# Editing a nanobody against a GntR C-terminal domain-containing protein

The target is a GntR C-terminal domain-containing protein from Phyllobacteriaceae.

Target sequence: MSMTRIMQAVAASQGSSDLFVLLRRLMDAGPTDTLLVRQIIEPQAAAAAVSNGNGADIEAIRAAHEKALNAATLHDFEHWDAVLHRSIFAATRNELLINLQDVLAAIREKPSWLRIKNKVITRAVQQKYTREHGAIVEAIAARNAQAAHDAMKLHLQSVTLDMFPQ

Starting nanobody, numbered sequentially rather than by an antibody scheme: QVQLVQSGGGLVQAGGSLRLSCAASVRILSAYILGWYRQAPGKQRELVADIMLLNLTNYADSGKGRFTISRDNAKNTVYLQMNRLKPEDTAVYYCHAASLFDEEIEAWGQGTQVTVSS

Predicted structure:
Amino acid sequence: MSMTRIMQAVAASQGSSDLFVLLRRLMDAGPTDTLLVRQIIEPQAAAAAVSNGNGADIEAIRAAHEKALNAATLHDFEHWDAVLHRSIFAATRNELLINLQDVLAAIREKPSWLRIKNKVITRAVQQKYTREHGAIVEAIAARNAQAAHDAMKLHLQSVTLDMFPQ
Amino acid sequence: QVQLVQSGGGLVQAGGSLRLSCAASVRILSAYILGWYRQAPGKQRELVADIMLLNLTNYADSGKGRFTISRDNAKNTVYLQMNRLKPEDTAVYYCHAASLFDEEIEAWGQGTQVTVSS
């Protein structure tokens, strides 16, 4: 079934055609615009996770990080990386932030985006990101909002430089 | 590519319940429309329910109010909870994923027989 036919079926059945069109436009975003939006919102989300998250939220964040640490393949690492970032947004207890993160995650699932990741994320880069994630997780567990913000900001700067070297 | 492996299904008495599961072999499916279709003998395959980003759901009238679609992105799994089953629900149920980015990218599960006896 073509995308046009899929969109028409959804629109006819749910009356949500304007939202679907908006989502499709957002999902056309390129990598540089996507990373810029992440740099704007994700450091603040990490800080909000400190303020709003409960013990179960912190445990979910730790568990996702531990699984990423133990990932045997790039595919497994990417999966648990996505779960980690989502768990941090879930800890904000802010449904709008969670929904925005879900859109960003979907954009990052594009084949073109995955192709860039496969070229960039070597084992050494994966280990670097794992250490950067550790700093974020420890700041959140320590309930240090500024440290969580700064650690996430530094991580995203690191990712940006790896994806778009000068 | 996305590969879909189904579980659940089988024989159940009318009024009973079943939960179908469909696990993707790789990677989270946030960028997909995930759904369940069914095909009874001699009939065309028809949509039962689908779910997409932001938990936007759509249900066919035949199962509305009795069936619930849900997803667990951490487990790469989509579920169909079917309650108050009727003999008319007897069919092969297929899990389906279609990319929001590329209409040529889709996958089907292997199919699971659901039989509802009176």
């Amino acid at each position: 079934m073509s995308m046009t036919r899929i969109m028409q079926a959804v629109a006819a059945s749910q009356g949500s055609s304007d939202l679907f069109v908006l989502l499709r436009r957002l999902m056309d975003a390129g990598p540089t615009d996507t990373l810029l939006v992440r740099q704007i919102i994700e450091p603040q989300a990490a800080a909000a996770a400190v303020s709003n998250g409960n013990g179960a939220d912190i445990e979910a964040i730790r568990a996702a990080h531990e699984k990423a640490l133990n990932a045997a393949t790039l595919h497994d690492f990417e999966h648990w990386d996505a779960v980690l970032h989502r768990s941090i947004f879930a800890a904000t207890r802010n449904e709008l932030l969670i929904n925005l993160q879900d859109v960003l995650a979907a954009i990052r699932e594009k084949p073109s985006w995955l192709r860039i990741k496969n070229k960039v994320i070597t084992r050494a880069v994966q280990q670097k990101y794992t250490r950067e994630h550790g700093a974020i997780v420890e700041a959140i567990a320590a309930r240090n909002a500024q440290a969580a913000h700064d650690a996430m900001k530094l991580h995203l700067q690191s990712v940006t430089l790896d994806m778009f070297p000068q | 590519q996305v590969q879909l492996v189904q579980s659940g299904g089988g024989l159940v008495q009318a009024g009973g319940s079943l939960r179908l599961s469909c696990a993707a072999s790789v990677r989270i499916l946030s960028a997909y429309i995930l759904g369940w279709y069914r095909q009874a003998p001699g009939k065309q395959r028809e949509l039962v329910a689908d779910i997409m980003l932001l938990n936007l759901t759509n249900y066919a009238d035949s199962g509305k109010g009795r069936f619930t679609i849900s997803r667990d992105n951490a487990k790469n799994t989509v579920y169909l909870q079917m309650n108050r089953l009727k003999p008319e629900d007897t069919a092969v149920y297929y899990c389906h994923a279609a990319s929001l980015f590329d209409e040529e990218i889709e996958a089907w599960g292997q199919g699971t027989q659901v039989t509802v006896s009176s």

All structures and binding outcomes here are computed predictions, and none has been measured.

## R27F+L100F

Q: Relative to the starting design, would R27F+L100F be expected to raise or lower binding?

A: Neither; predicted binding is about unchanged, so the start remains the reference, the best design so far on which each variant is built. In CDR1, R27 only grazes the target, whereas F27 rests against target H75, E78, H79, R108, E109 and L114. In CDR3, F100 reaches beyond target F20 to L23, R24 and M27. Losses elsewhere, including binder A31's backbone hydrogen bond to target E109, may offset these gains.

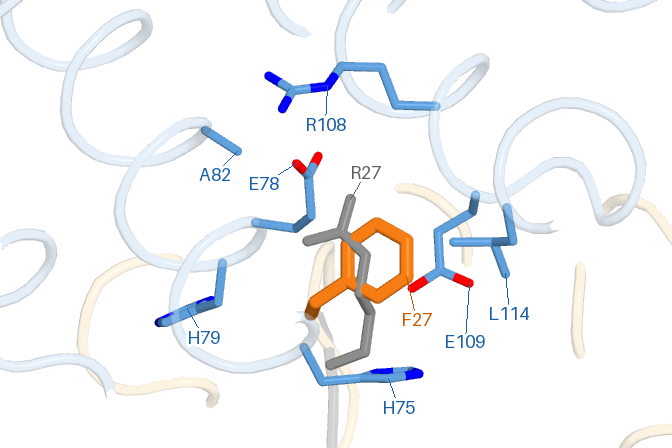
R27F near target H75, H79 and E109, with the old side chain gray, the new one orange and target residues blue. Only one of the repeated predictions is pictured each time, with dashes for its possible hydrogen bonds; only those that persist from model to model count as bonds in the text.

## N58T+A98I

Q: What verdict would you give N58T+A98I?

A: Neutral; predicted binding is flat, and the reference stays. In CDR2, T58 gives up asparagine's hydrogen bond to target S13. In CDR3, I98 trades alanine's packing against target I6 for a brush with R5. The contacts don't explain why these losses cost so little.

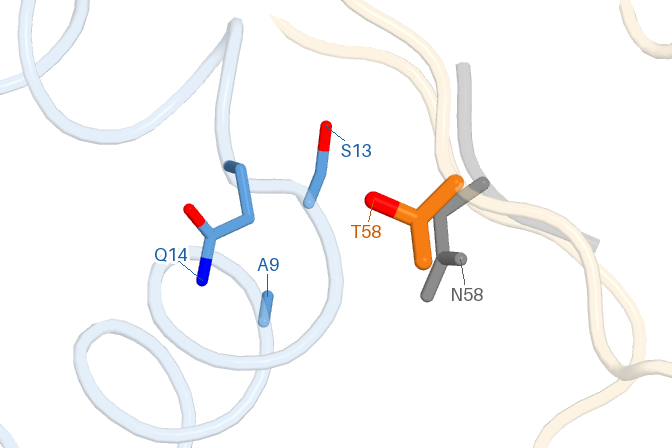
N58T beside target A9, S13 and Q14.

## M52F

Q: Can you say whether M52F raises predicted binding?

A: It doesn't; modelled binding is level, and the edit is dropped. This CDR2 methionine skims target L23, while phenylalanine settles against target V10. Either hydrophobic side chain seems acceptable here.

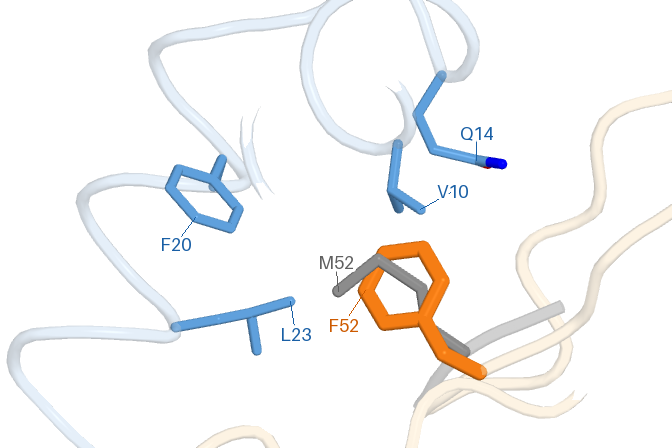
M52F among target V10, Q14, F20 and L23.

## N58T+E103D

Q: Does N58T+E103D make this nanobody a better binder?

A: Yes, it is predicted to, and it becomes the reference. Binder T58 loses the hydrogen bond to target S13. In CDR3, the shorter D103 keeps contact with target M3 and forms a salt bridge with target R24. Binder A98 and W108 also gain contact with target M3 and M1, respectively. The charge pairing is a plausible help, but neither edit is tested alone.

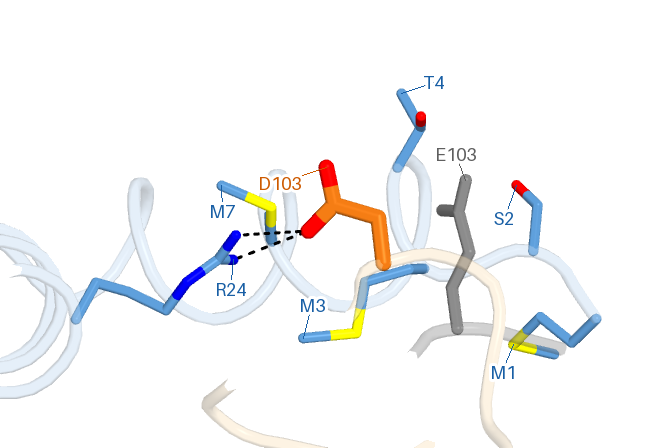
E103D with target M3, T4, M7 and R24.

## R27Q+L56Y

Q: Can you tell me whether R27Q+L56Y damages the interface?

A: No, binding is expected to hold about steady, and the reference is unchanged. Neutral Q27 still touches target H79 but loses the salt bridge that arginine makes with target E109 in the reference. In CDR2, the larger Y56 keeps target L19 and adds G15 and S16. Gain and loss may cancel.

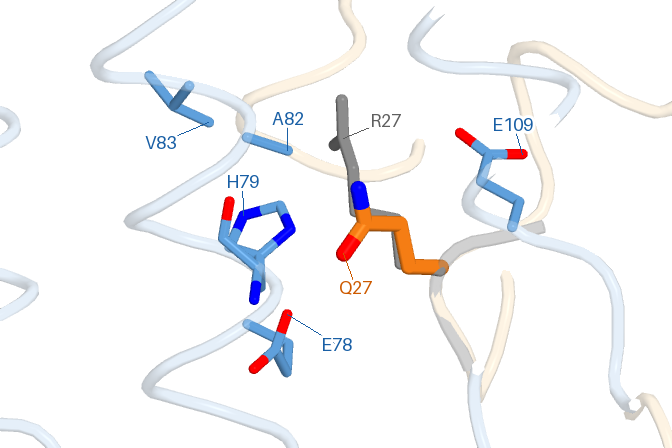
R27Q near target H79, A82 and E109.

## L53N

Q: May I ask whether L53N is bad news for binding?

A: Yes, very bad news in the prediction, and the edit is rejected. In CDR2, L53 nestles among target L23, D102, V103 and A106. With asparagine there, the nanobody cannot be placed reliably on the target. The two side chains are similar in size, so the likely problem is a polar amide on a largely hydrophobic patch.

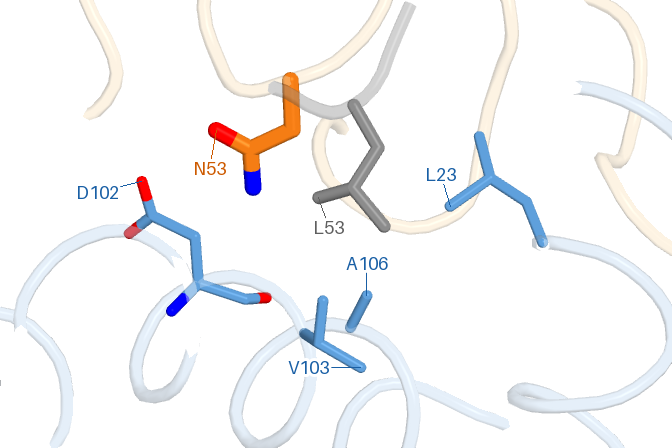
L53N laid onto the reference pose, with target L23, D102, V103 and A106.

## F101L

Q: Relative to the reference, would F101L be expected to raise or lower binding?

A: Lower it, according to the prediction, so F101 stays. This CDR3 ring lies against target M27, K110 and P111. Leucine keeps the first two and adds E109 but misses P111, while binder S30 loses target A106. A smaller, nonaromatic side chain probably covers this surface less well.

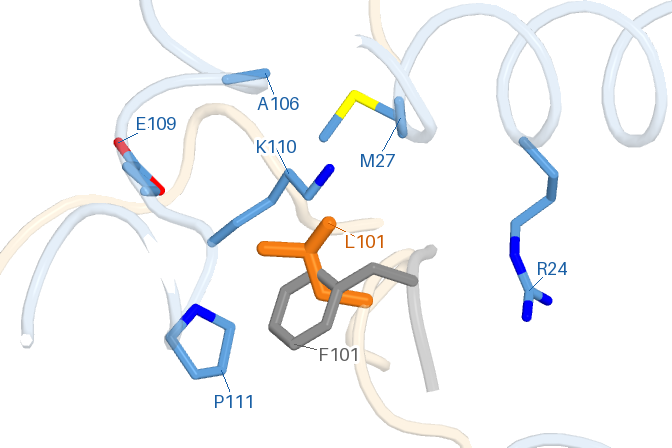
F101L beside target M27, E109, K110 and P111.

## L53F+L100T

Q: What is your verdict on L53F+L100T?

A: Strongly unfavourable; predicted binding falls far, and neither edit is kept. F53 brings a bulky ring to leucine's place near target L23 and V103. T100 puts a small polar side chain where leucine meets target F20. Either could spoil hydrophobic packing, but no dependable bound structure emerges to show how.

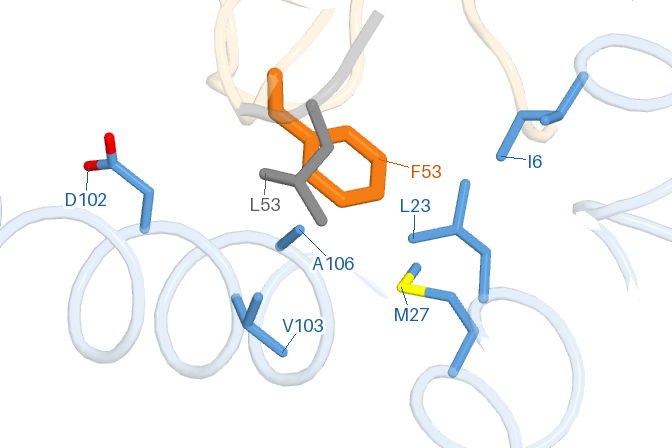
L53F among target L23, M27, V103 and A106.

## F101W

Q: Would you say F101W raises binding?

A: It does in the prediction, and W101 joins the reference. Tryptophan keeps target M27, K110 and P111, adds E109 and hydrogen-bonds to the backbone of target A106. Its broader ring system and its NH donor, which phenylalanine lacks, probably both help. The nanobody also shifts: binder L54 gains target V103 and binder D103 gains target R5, while binder L100 leaves target F20.

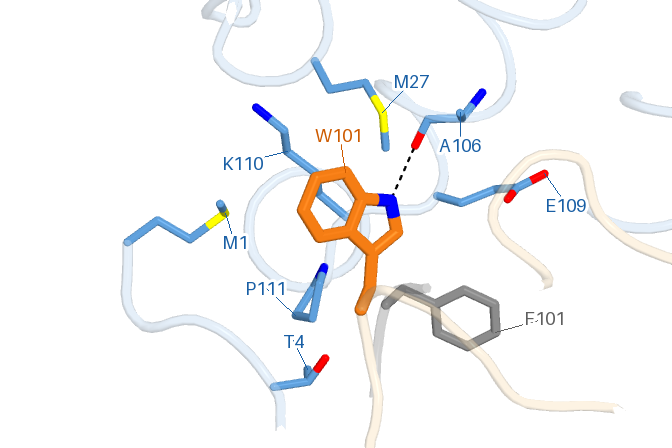
F101W, with the old binder laid onto the new pose, near target M27, A106, K110 and P111.

## L53Y+D103Y

Q: Does L53Y+D103Y make a better binder?

A: No, a far worse one by prediction, and the reference stands. Tyrosine adds bulk and a hydroxyl where binder L53 fits against target M27, V103 and A106. It also replaces the compact binder D103, which touches target T4 and R5 and hydrogen-bonds to the R5 backbone. The variant has no trustworthy placement, and either edit could be responsible.

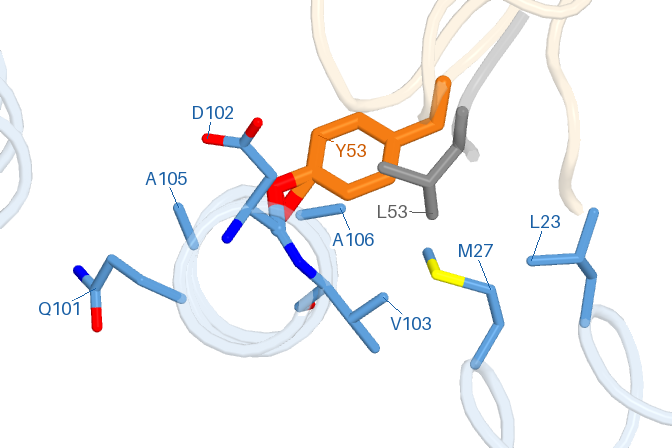
L53Y near target M27, D102, V103 and A106.

## T58L+S99M

Q: Could you tell me whether T58L+S99M harms the interface?

A: Yes, modelled binding suffers, so both edits are discarded. Leucine lacks the hydroxyl of binder T58, and a hydrogen bond to target Q14 gives way to packing against target A9. In CDR3, S99 lightly brushes target T4 and I6, while M99 finds no lasting partner. The nanobody moves, and its D103 stops packing against target R5. The blame cannot be divided between the edits.

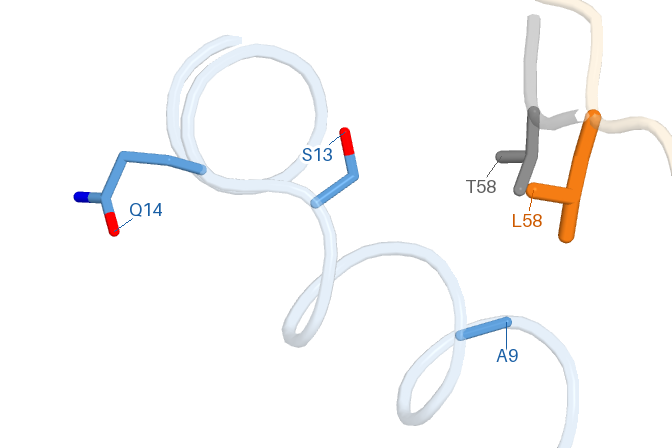
T58L beside target A9, S13 and Q14.

## A31K+L54A

Q: Is A31K+L54A bad news for binding?

A: Yes, predicted binding drops steeply, and the reference stays. In CDR1, A31 sits against target A106 and makes a backbone hydrogen bond to target E109. In CDR2, L54 covers target N99 and V103. Lysine may crowd the first site and alanine may leave a gap at the second, but the variant's placement is too uncertain to tell.

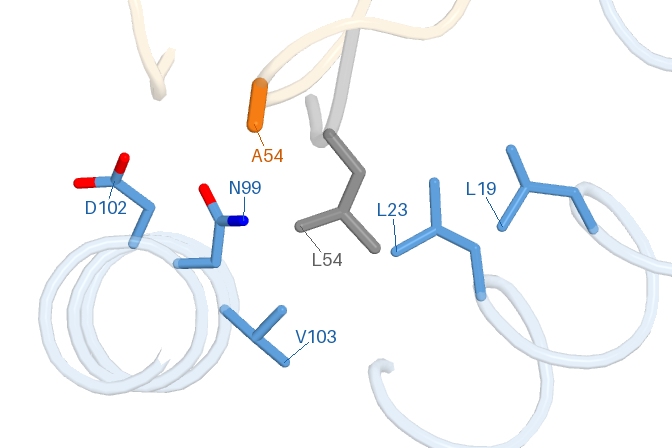
L54A laid onto the reference pose, with target L23, N99 and V103.

## T57I+W101M

Q: Against the reference, should T57I+W101M raise or lower predicted binding?

A: Lower it, by a wide margin, so neither edit is carried forward. In CDR2, I57 loses threonine's faint contact with target Q14. Binder M101 retains only target M27, giving up E109, K110, P111 and the hydrogen bond to A106, and the pose changes. Losing the tryptophan looks costly, though this pair does not isolate it.

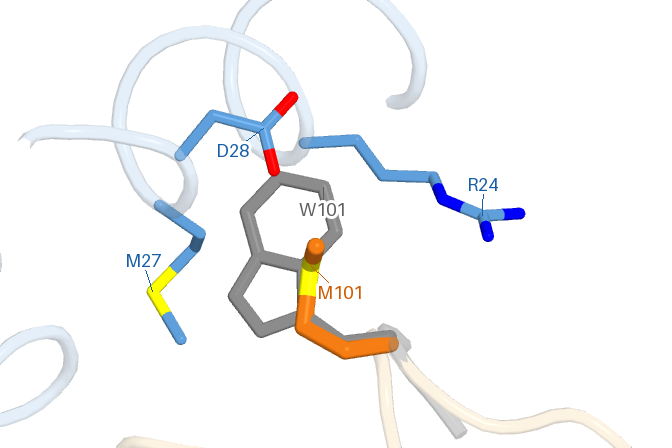
W101M, with the old binder laid onto the new pose, near target R24, M27 and D28.

## L29S+L100I

Q: How would you judge L29S+L100I for binding the target?

A: Favourable; predicted binding goes up, and this becomes the reference. In CDR1, S29 replaces leucine's packing against target E109 with a hydrogen bond, plausibly a better match for a carboxylate. Binder I100 keeps leucine's contact with target M7 and its backbone hydrogen bond to target T4. Binder I33 and M52 gain target I6 and M7, respectively, while binder S30 loses contacts, including its backbone bond to target E109. Neither edit can take sole credit.

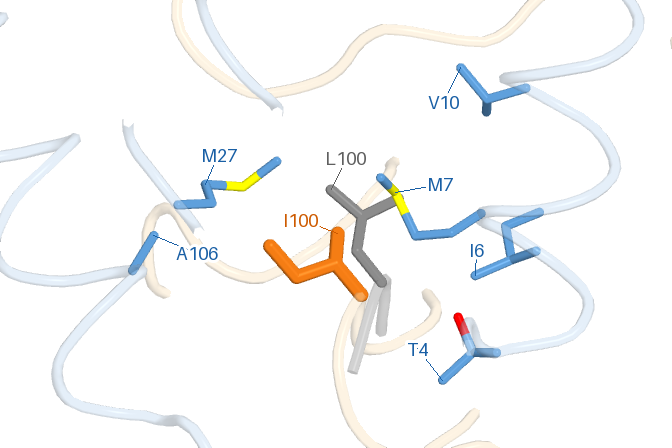
L100I among target T4, I6, M7 and V10.

## L53F+D102N

Q: Can you say whether L53F+D102N raises binding?

A: It doesn't; it sharply lowers computed binding, and the reference holds. Binder F53 keeps target L23, M27 and V103 but exchanges target D102 for A106, which binder A31 loses. The binder's own residue 102, in CDR3, only skims target T4 before and after. The ring may disturb CDR1's seating, but binder S30 gains hydrogen bonds, and the contacts don't fully explain so large a drop.

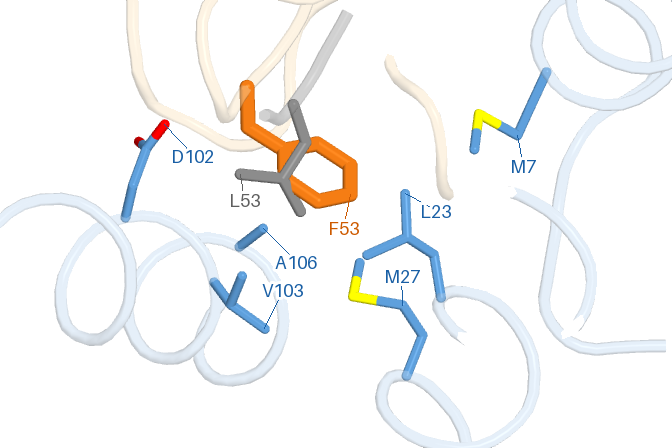
L53F with target L23, M27, D102, V103 and A106.

## W101F

Q: Does W101F make the nanobody a better binder?

A: No, a much worse one in the prediction, so W101 stays. Phenylalanine still meets target M27, E109, K110 and P111, but loses both the packing and the hydrogen bond at target A106. The pose shifts, and a new salt bridge from binder R27 to target E109 does not compensate. This single edit supports the idea that tryptophan's hold on target A106 matters.

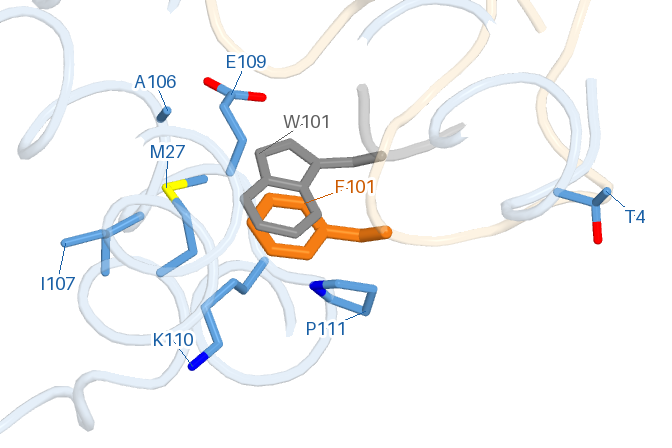
W101F near target M27, A106, E109, K110 and P111.

## L53N+T57L

Q: Would you tell me whether L53N+T57L damages the interface?

A: Yes, binding is predicted to suffer badly, and the variant is set aside. In the reference, binder L53 lies against target L23, M27, D102 and V103, and binder T57 makes a backbone hydrogen bond to target Q14. The variant yields no convincing bound arrangement. That echoes L53N alone, leaving the effect of T57L unknown.

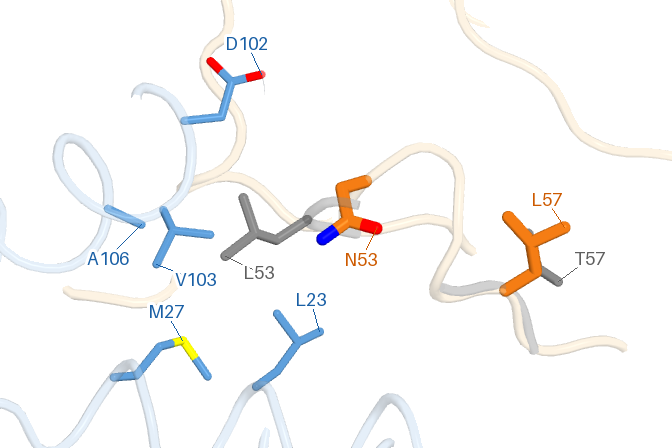
L53N+T57L laid onto the reference pose, with target L23, M27, D102 and V103.

## I33L+D103N

Q: May I ask if I33L+D103N is bad news for binding?

A: Yes, predicted binding weakens, and the reference is retained. Binder L33 loses isoleucine's contact with target I6, perhaps because it branches differently. Neutral binder N103 only grazes target M1 and R5, losing aspartate's packing and its hydrogen bond to the R5 backbone. Both edits appear to loosen contact near the target's N-terminus, in unknown shares.

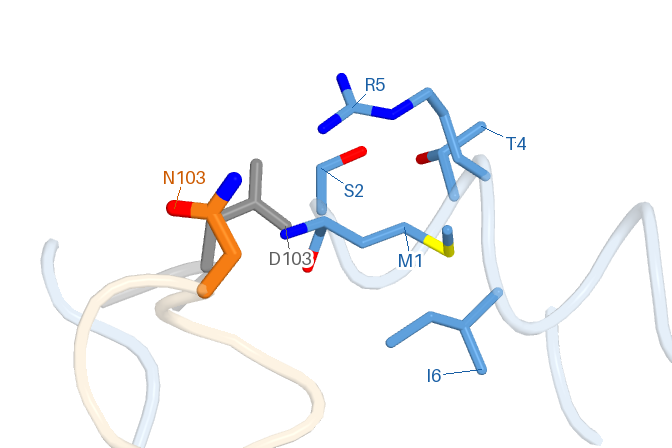
D103N beside target M1, T4, R5 and I6.

## The final design and what this target wants

The best design is L29S+N58T+L100I+F101W+E103D. It is predicted to bind far better than the start, with a confidently modelled interface.

Final sequence: QVQLVQSGGGLVQAGGSLRLSCAASVRISSAYILGWYRQAPGKQRELVADIMLLNLTTYADSGKGRFTISRDNAKNTVYLQMNRLKPEDTAVYYCHAASIWDDEIEAWGQGTQVTVSS

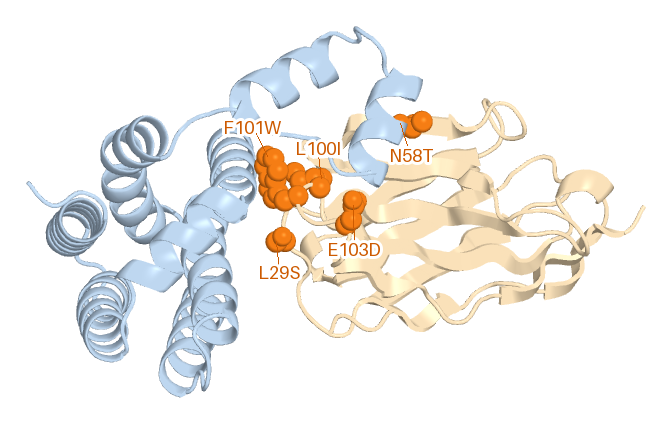
The whole final complex, with the target pale blue, the binder pale orange and side chains that differ from the start as orange spheres.

The predictions favour two hydrophobic anchors on the binder. At position 53 they favour leucine, set against the helical target residues L23, M27 and V103. Asparagine there fares far worse, as does every variant carrying phenylalanine or tyrosine, although those rings always come with another edit. At position 101 they favour tryptophan, which spans target M27 and the E109 to P111 stretch while hydrogen-bonding to the A106 backbone. Tryptophan outperforms phenylalanine, which outperforms leucine.

The supporting preferences are less certain because they come from paired edits. The predictions favour small polar side chains able to hydrogen-bond: binder S29 at target E109, binder T58 at target Q14 and binder D103 at the backbone of target R5. They also favour keeping binder A31 small, with hydrophobic I33, L54 and I100 facing target I6, V103 and M7, respectively.

The changes to avoid are polarity or aromatic bulk at binder position 53, a smaller side chain at 101 and, more tentatively, loss of the acid at 103. Extra contact alone is a poor guide, since variants with new rings at binder positions 27, 52, 56 or 100 gain packing without improving predicted binding.